Student: The target is a tetratricopeptide repeat protein, or possibly one domain of it: MTTTTDPKFPDVEVQLTGEDGNAFFIVARVRKALERAGHREEAKQFFDQALKGTYDELIQTCMEWVTVH

The starting binder is this nanobody: QVQLVESGGGSVQAGGSLRLSCAASGSTDSILVMGWFRQAPGKEREGVAALLRKINYPYYANSVKGRFTVSLDNAKNTVYLQMNSLKPEDTALYYCAAGEEVSEYALDPRDFAYWGQGTQVTVSA

Co-folded model of the target and the binder:
Amino acid sequence: MTTTTDPKFPDVEVQLTGEDGNAFFIVARVRKALERAGHREEAKQFFDQALKGTYDELIQTCMEWVTVH
Amino acid sequence: QVQLVESGGGSVQAGGSLRLSCAASGSTDSILVMGWFRQAPGKEREGVAALLRKINYPYYANSVKGRFTVSLDNAKNTVYLQMNSLKPEDTALYYCAAGEEVSEYALDPRDFAYWGQGTQVTVSA
Repeated sequence: MTTTTDPKFPDVEVQLTGEDGNAFFIVARVRKALERAGHREEAKQFFDQALKGTYDELIQTCMEWVTVH
Repeated sequence: QVQLVESGGGSVQAGGSLRLSCAASGSTDSILVMGWFRQAPGKEREGVAALLRKINYPYYANSVKGRFTVSLDNAKNTVYLQMNSLKPEDTALYYCAAGEEVSEYALDPRDFAYWGQGTQVTVSA
């Protein structure tokens, strides 16, 4: 079992290593990365999905959508 | 179209505790973040704490971390600020704020569209 099932946008890369795990920081940065790559509607969908549950589910959603370092 | 009403302010001695409440009413479905800011006389307004509403995730200014706790009662649309180990420098007018935006900095006032009138907290030495 791996976390490496291809994310929806594997060429969108987000650096989160070394960050303090701040959910505000994480969700805003991923949304911005999707928008800068031209995926504006998908960024809205990501944002809505990431903020539905728990912190762990937010992290999981990020990994399902973009390449996280 | 969102109204915020703070309560719970007052005067206490240093080392004491207070609990602030902020009841939100109106069209609250789009609110993503609720938080607390404060302004002391002659100083700039500063962020105290914020909470991502849907996932119940808090963020605190370094000056209050470990002493203050923000929490939410979703059923009542009410955010609380529990303030322990109060110091004279915590004396300020405390504002409840709510926003429909989230940016990388949790305590950015530009993300907060709705503001209460404020409740005074005074901490005596």

How does it sit?

Tutor: The structures and the effects on binding are all computed, not measured. Numbering runs sequentially along each chain, without an antibody scheme. The binder's Val33 in CDR1, Leu52, Tyr57 and Tyr59 in CDR2, and Val102 and Ala106 in CDR3 gather around target Phe24. Tyr57 also hydrogen-bonds to the target backbone at Gly21 and Ala23. Binder Leu32 rests on target Phe47, and binder Ile55 on target Leu51, Gly53 and Thr54. Binder Glu104 lies against target Phe25 and forms a salt bridge with target Arg29.

Student: What does Ser103Leu + Glu104Asp do to the binder?

Tutor: It ranks far worse than the start, which remains our reference, the best design so far. Ser103 only grazes target Phe24 and Ala28, while Glu104 reaches target Arg29. The shorter aspartate may fall short, or leucine may crowd the helix, but the variant has no reliable placement to check this against.

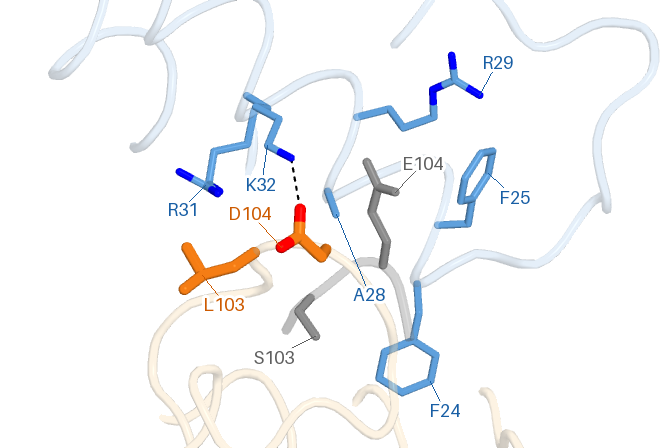
Ser103Leu + Glu104Asp near target Phe24, Phe25, Ala28 and Arg29, with old side chains gray, new ones orange and target residues blue. The close-ups each come from a single predicted structure, whose polar contacts are dashed; the discussion ignores those that don't recur across predictions.

Student: And Leu32Phe + Leu52Val?

Tutor: That pair ranks much worse. The leucines cover target Phe47, Ala23 and Phe24. Both replacements are hydrophobic, so enlarging one and shortening the other may spoil the fit by shape, though the new contacts are uncertain.

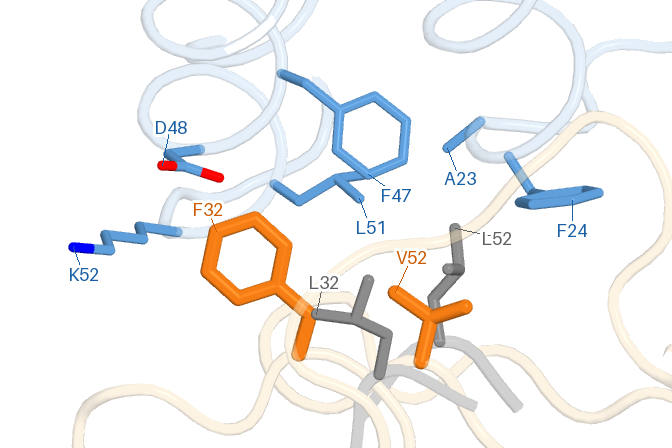
Leu32Phe + Leu52Val beside target Ala23, Phe24 and Phe47.

Student: How does Lys54Arg + Ala106Pro fare?

Tutor: It ranks better and becomes the reference. In CDR2, Lys54 only brushes target Leu51 and Gly53, whereas arginine settles against that leucine and forms a salt bridge with target Asp48. Binder Leu52 now reaches target Leu51 too. Proline keeps alanine's contact with target Phe24 and may stiffen CDR3, so either mutation could contribute.

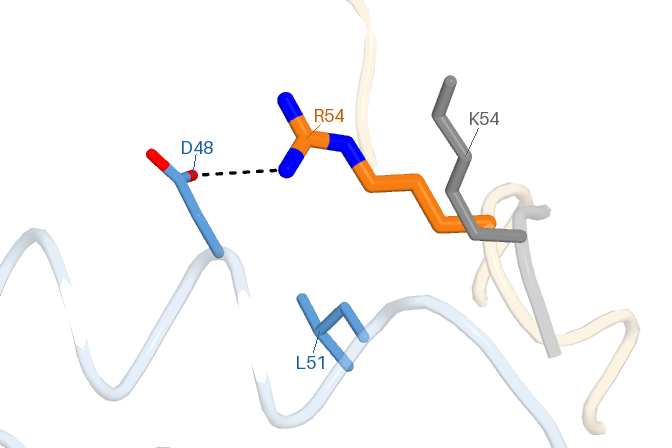
Lys54Arg with target Asp48 and Leu51.

Student: What about Tyr57Trp + Glu104Asp?

Tutor: This round ranks far worse. In the reference, Tyr57 fits among target Asn22, Ala23, Phe24 and Tyr55, and Glu104 pairs with target Arg29 and Lys32. The variant cannot be placed with confidence; a bulkier ring, a shorter acid or both could be responsible.

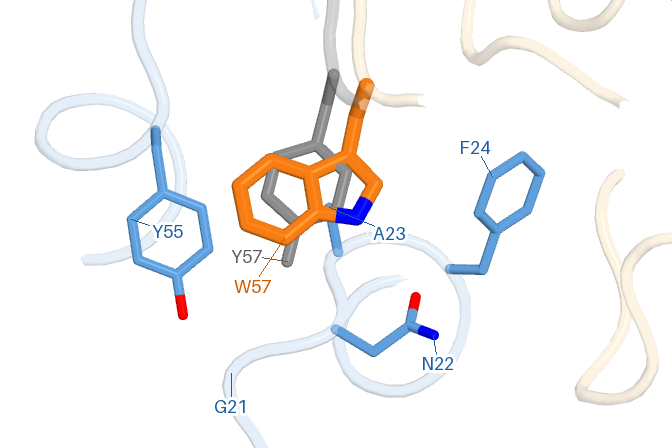
Tyr57Trp among target Asn22, Ala23, Phe24 and Tyr55.

Student: Where does Asp29Ser + Glu100Leu land?

Tutor: It ranks better, and both mutations carry forward. Neither position 29 in CDR1 nor position 100 in CDR3 touches the target consistently, before or after. The binder sheds negative charge, but the contacts don't explain the gain.

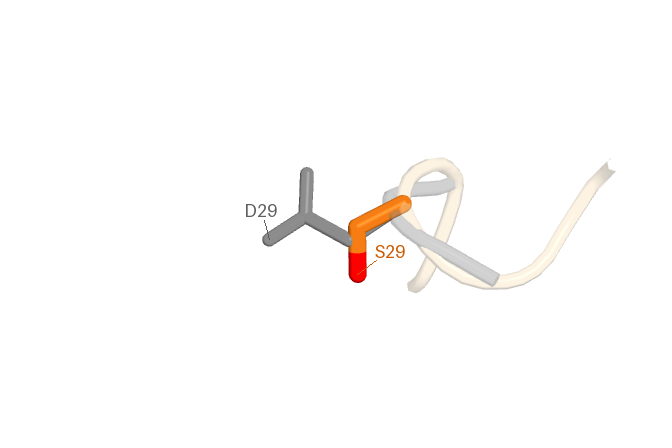
Asp29Ser, with no target residue near enough to be drawn.

Student: What happens with Arg54Gly + Glu104Ile?

Tutor: The design ranks much worse. Glycine loses the salt bridge to target Asp48 and only skims the surface. Isoleucine still meets target Phe25, but gives up glutamate's contacts with Ala28 and Arg29. Binder Ala50 gains contact with target Phe24, which apparently cannot offset the lost charge pairs.

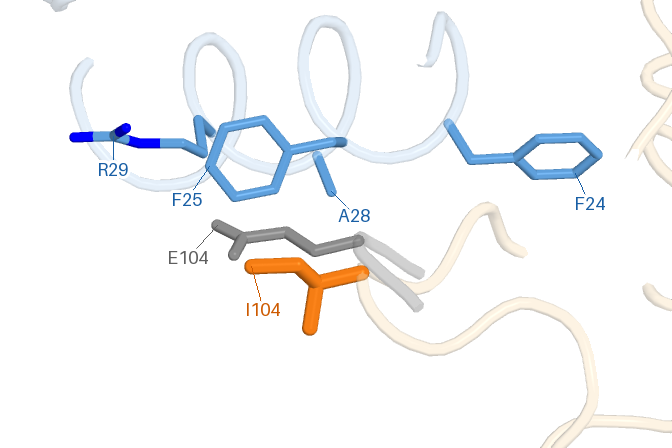
Glu104Ile near target Phe25, Ala28 and Arg29.

Student: And Leu51Glu + Tyr57Lys?

Tutor: It too ranks far worse. Binder position 51 hardly meets target Phe24 either way. Lys57 lies against target Gly21 and Tyr55, losing tyrosine's packing on Asn22, Ala23 and Phe24 and its backbone hydrogen bond. Other contacts shift, and binder Arg54 loses its bridge to target Asp48, suggesting a disturbance across CDR2.

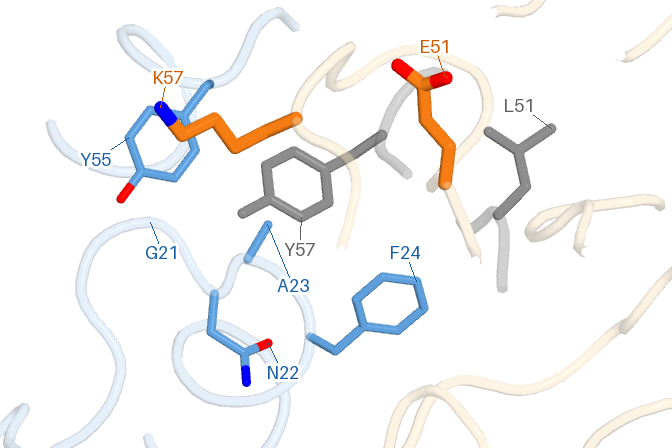
Leu51Glu + Tyr57Lys with target Gly21, Ala23, Phe24 and Tyr55.

Student: How about Leu32Phe + Tyr57Pro + Pro106Trp?

Tutor: Together they rank far worse, and no dependable arrangement emerges. Proline removes the ring that lies against target Asn22, Ala23, Phe24 and Tyr55, and it restricts the backbone. The other mutations add bulk where the binder already meets target Phe47 and Phe24. Any of these could hurt.

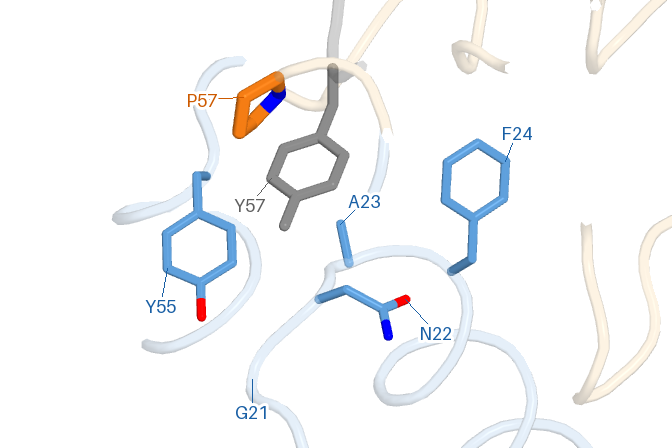
Tyr57Pro, laid onto the earlier design's pose, near target Asn22, Ala23, Phe24 and Tyr55.

Student: What comes of Leu52Met + Arg54Asn + Glu104Val?

Tutor: That variant ranks much worse. Methionine keeps target Ala23 and Phe24 but loses target Leu51. Asparagine still touches that leucine, and valine still touches target Phe25 and Ala28, but the salt bridges to Asp48 and Arg29 are gone. With so much packing retained, the missing charges are a plausible cause.

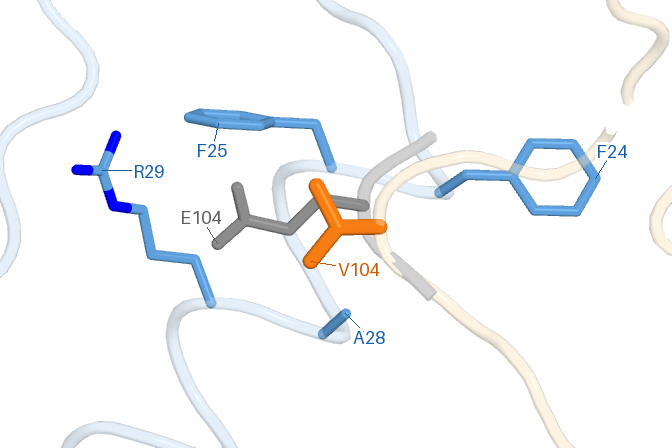
Glu104Val beside target Phe25, Ala28 and Arg29.

Student: And Leu32Ile + Val102Trp?

Tutor: It ranks far worse. Isoleucine keeps the contact with target Phe47. Tryptophan retains valine's contacts with target Phe24 and Phe47, adds target Val27 and Leu51, and hydrogen-bonds to the Phe24 backbone. However, binder Glu104 stops packing against target Arg29. Perhaps the large ring displaces its own loop; extra contacts need not mean a better fit.

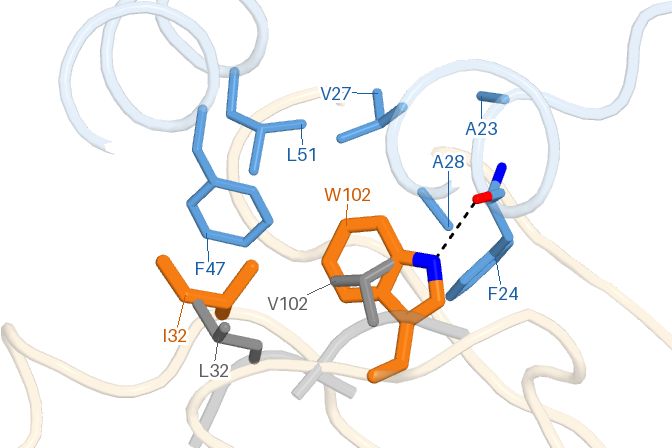
Leu32Ile + Val102Trp with target Phe24, Val27, Phe47 and Leu51.

Student: How does Tyr57Phe + Glu104Val compare?

Tutor: Against the reference, it ranks much worse. Phenylalanine preserves the ring's packing but has no hydroxyl, and the hydrogen bond to target Ala23 disappears. Valine stays on target Phe25 and Ala28 but loses Arg29. This suggests that polar interactions matter, without separating the two losses.

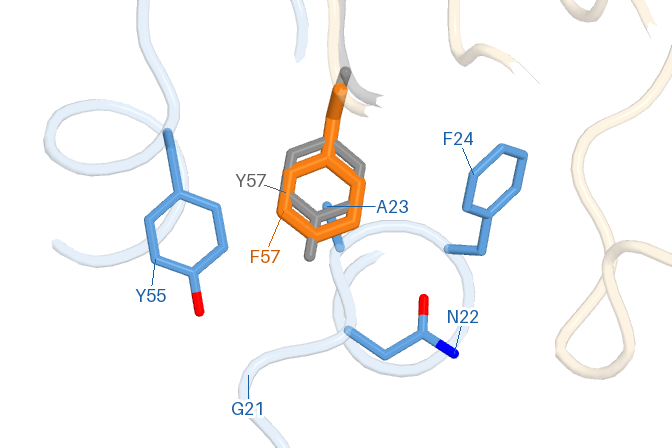
Tyr57Phe near target Gly21, Ala23, Phe24 and Tyr55.

Student: What of Leu51Asn + Tyr57Arg + Tyr59Phe?

Tutor: The combination ranks far worse, with no trustworthy docking. Binder Leu51 is marginal to the reference interface, but both tyrosines lie against target Asn22 and Phe24. Trading a ring for a flexible, charged arginine may disrupt that surface, although the other mutations could share the blame.

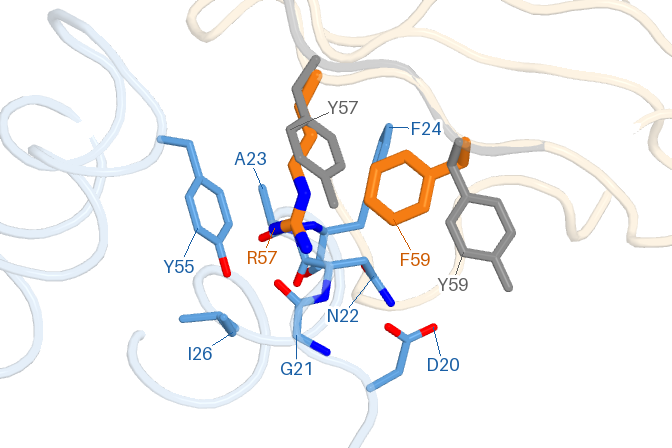
Tyr57Arg + Tyr59Phe, laid onto the earlier design's pose, near target Asn22, Phe24 and Tyr55.

Student: And Val102Leu + Glu104Tyr?

Tutor: This one also ranks far worse, and its contacts are unresolved. Leucine may be too large for valine's place against target Phe24 and Phe47, and tyrosine lacks the charge that pairs with target Arg29.

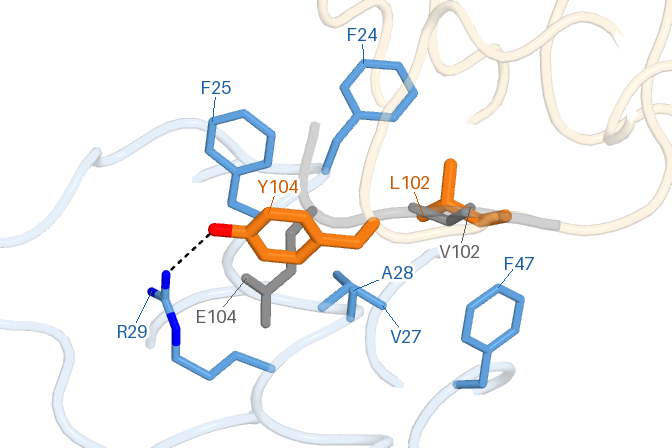
Val102Leu + Glu104Tyr with target Phe24, Phe25, Arg29 and Phe47.

Student: What does Val33Ile + Arg54Lys + Pro106Ala give?

Tutor: It ranks worse, though the drop is smaller. Positions 33 and 106 still touch target Phe24. Lysine contacts target Leu51 but misses Asp48, so positive charge alone doesn't seem to secure that bridge. Undoing an earlier favorable pair fits the decline, but the larger Ile33 may play a part.

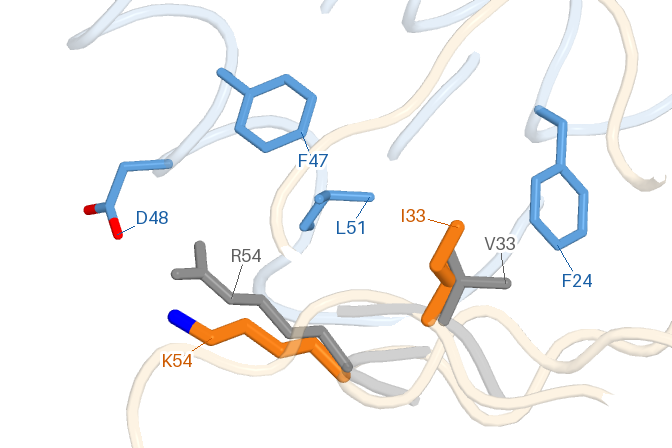
Val33Ile + Arg54Lys near target Phe24, Asp48 and Leu51.

Student: How about Leu51Met + Glu104Tyr?

Tutor: That round ranks much worse. Methionine, like leucine, scarcely reaches target Phe24. Tyrosine covers target Phe25 and Ala28 and finds a hydrogen bond to target Glu19, but this appears a poor substitute for the salt bridge to Arg29.

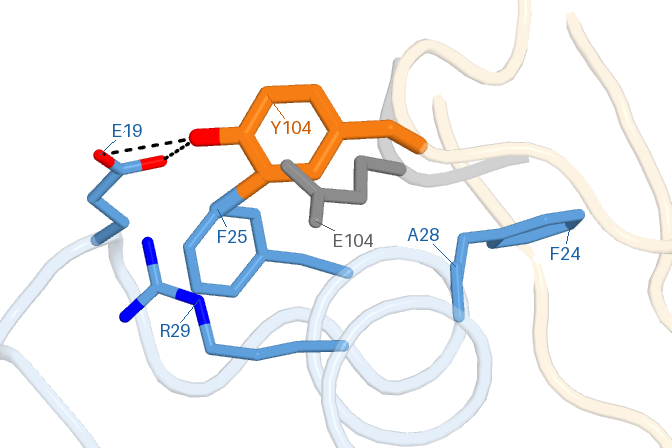
Glu104Tyr with target Glu19, Phe25, Ala28 and Arg29.

Student: And Tyr57His + Tyr59Leu?

Tutor: They rank far worse. Histidine keeps the hydrogen bond to target Ala23 and most of the packing, losing target Asn22. Leucine retains Tyr59's partners, target Asn22 and Phe24. Smaller side chains may fill the space less well, but the contacts hardly account for so large a fall.

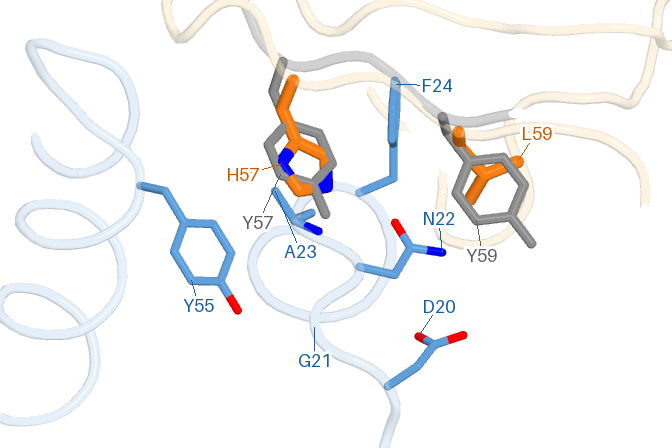
Tyr57His + Tyr59Leu beside target Asn22, Ala23, Phe24 and Tyr55.

Student: Where does Tyr59Asn + Val102Thr come out?

Tutor: It ranks much worse. Asparagine still touches target Phe24 and trades packing on Asn22 for a hydrogen bond. Threonine keeps target Phe47 but loses Phe24. Both bring small polar side chains to a hydrophobic patch, where burial is probably costly.

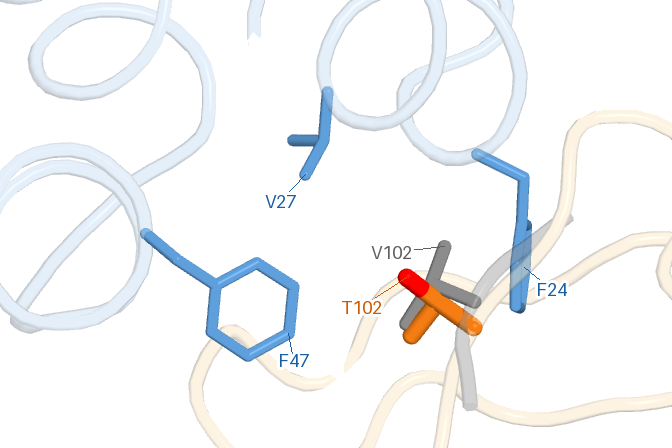
Val102Thr near target Phe24, Val27 and Phe47.

Student: What happens with Met34Leu + Glu101Asp + Asp111Asn?

Tutor: It ranks better and takes over as the reference. Glu101 has no lasting target contact, but Asp101 forms a salt bridge with target Arg31. The backbone of binder Val102 also hydrogen-bonds to that arginine, and binder Ala50 meets target Phe24. The shorter acid may position its charge better. Positions 34 and 111 make no consistent contact before or after, yet could help indirectly.

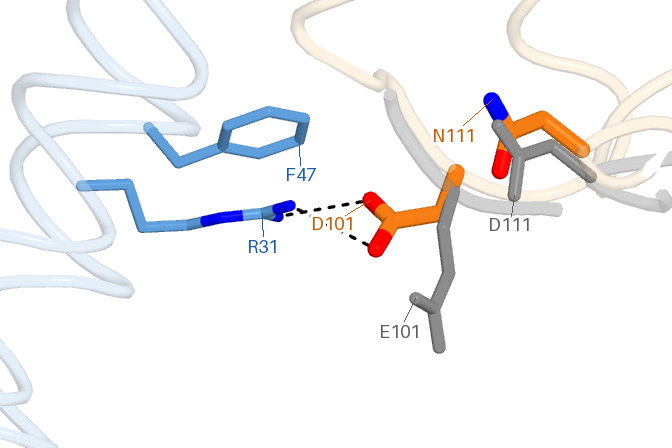
Glu101Asp + Asp111Asn with target Arg31 and Phe47.

Student: Which design is best overall?

Tutor: That one, which ranks far better than the start and has a confidently predicted interface. It carries Asp29Ser + Met34Leu + Lys54Arg + Glu100Leu + Glu101Asp + Ala106Pro + Asp111Asn, giving: QVQLVESGGGSVQAGGSLRLSCAASGSTSSILVLGWFRQAPGKEREGVAALLRRINYPYYANSVKGRFTVSLDNAKNTVYLQMNSLKPEDTALYYCAAGLDVSEYPLDPRNFAYWGQGTQVTVSA

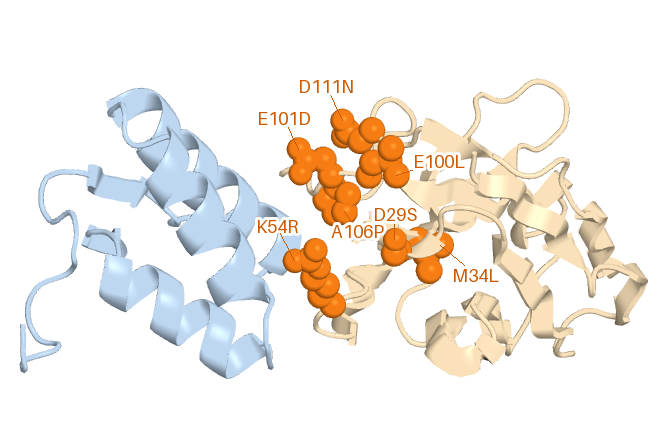
The whole final complex, with the target pale blue, the binder pale orange and side chains that differ from the start as orange spheres.

Student: So what does this target want from a binder?

Tutor: The predictions favor a close-fitting hydrophobic surface over target Phe24, Phe47 and Leu51, supplied by binder Leu32, Val33, Ala50, Leu52, Ile55, Val102 and Pro106. They favor tyrosines at binder positions 57 and 59, with Tyr57 both packing and hydrogen-bonding to the target backbone. Around that core they favor matched charges of suitable reach: binder Arg54 for target Asp48, binder Asp101 for target Arg31, and binder Glu104 for target Arg29 and Lys32.

Because the mutations come in groups, each single preference is an inference. Still, every variant that replaces Tyr57 or Glu104 ranks far worse, even when the swap is conservative. The predictions favor leaving those two alone, keeping Tyr59, avoiding extra bulk or polarity at position 102, and adding charge pairs at the rim while the core stays intact.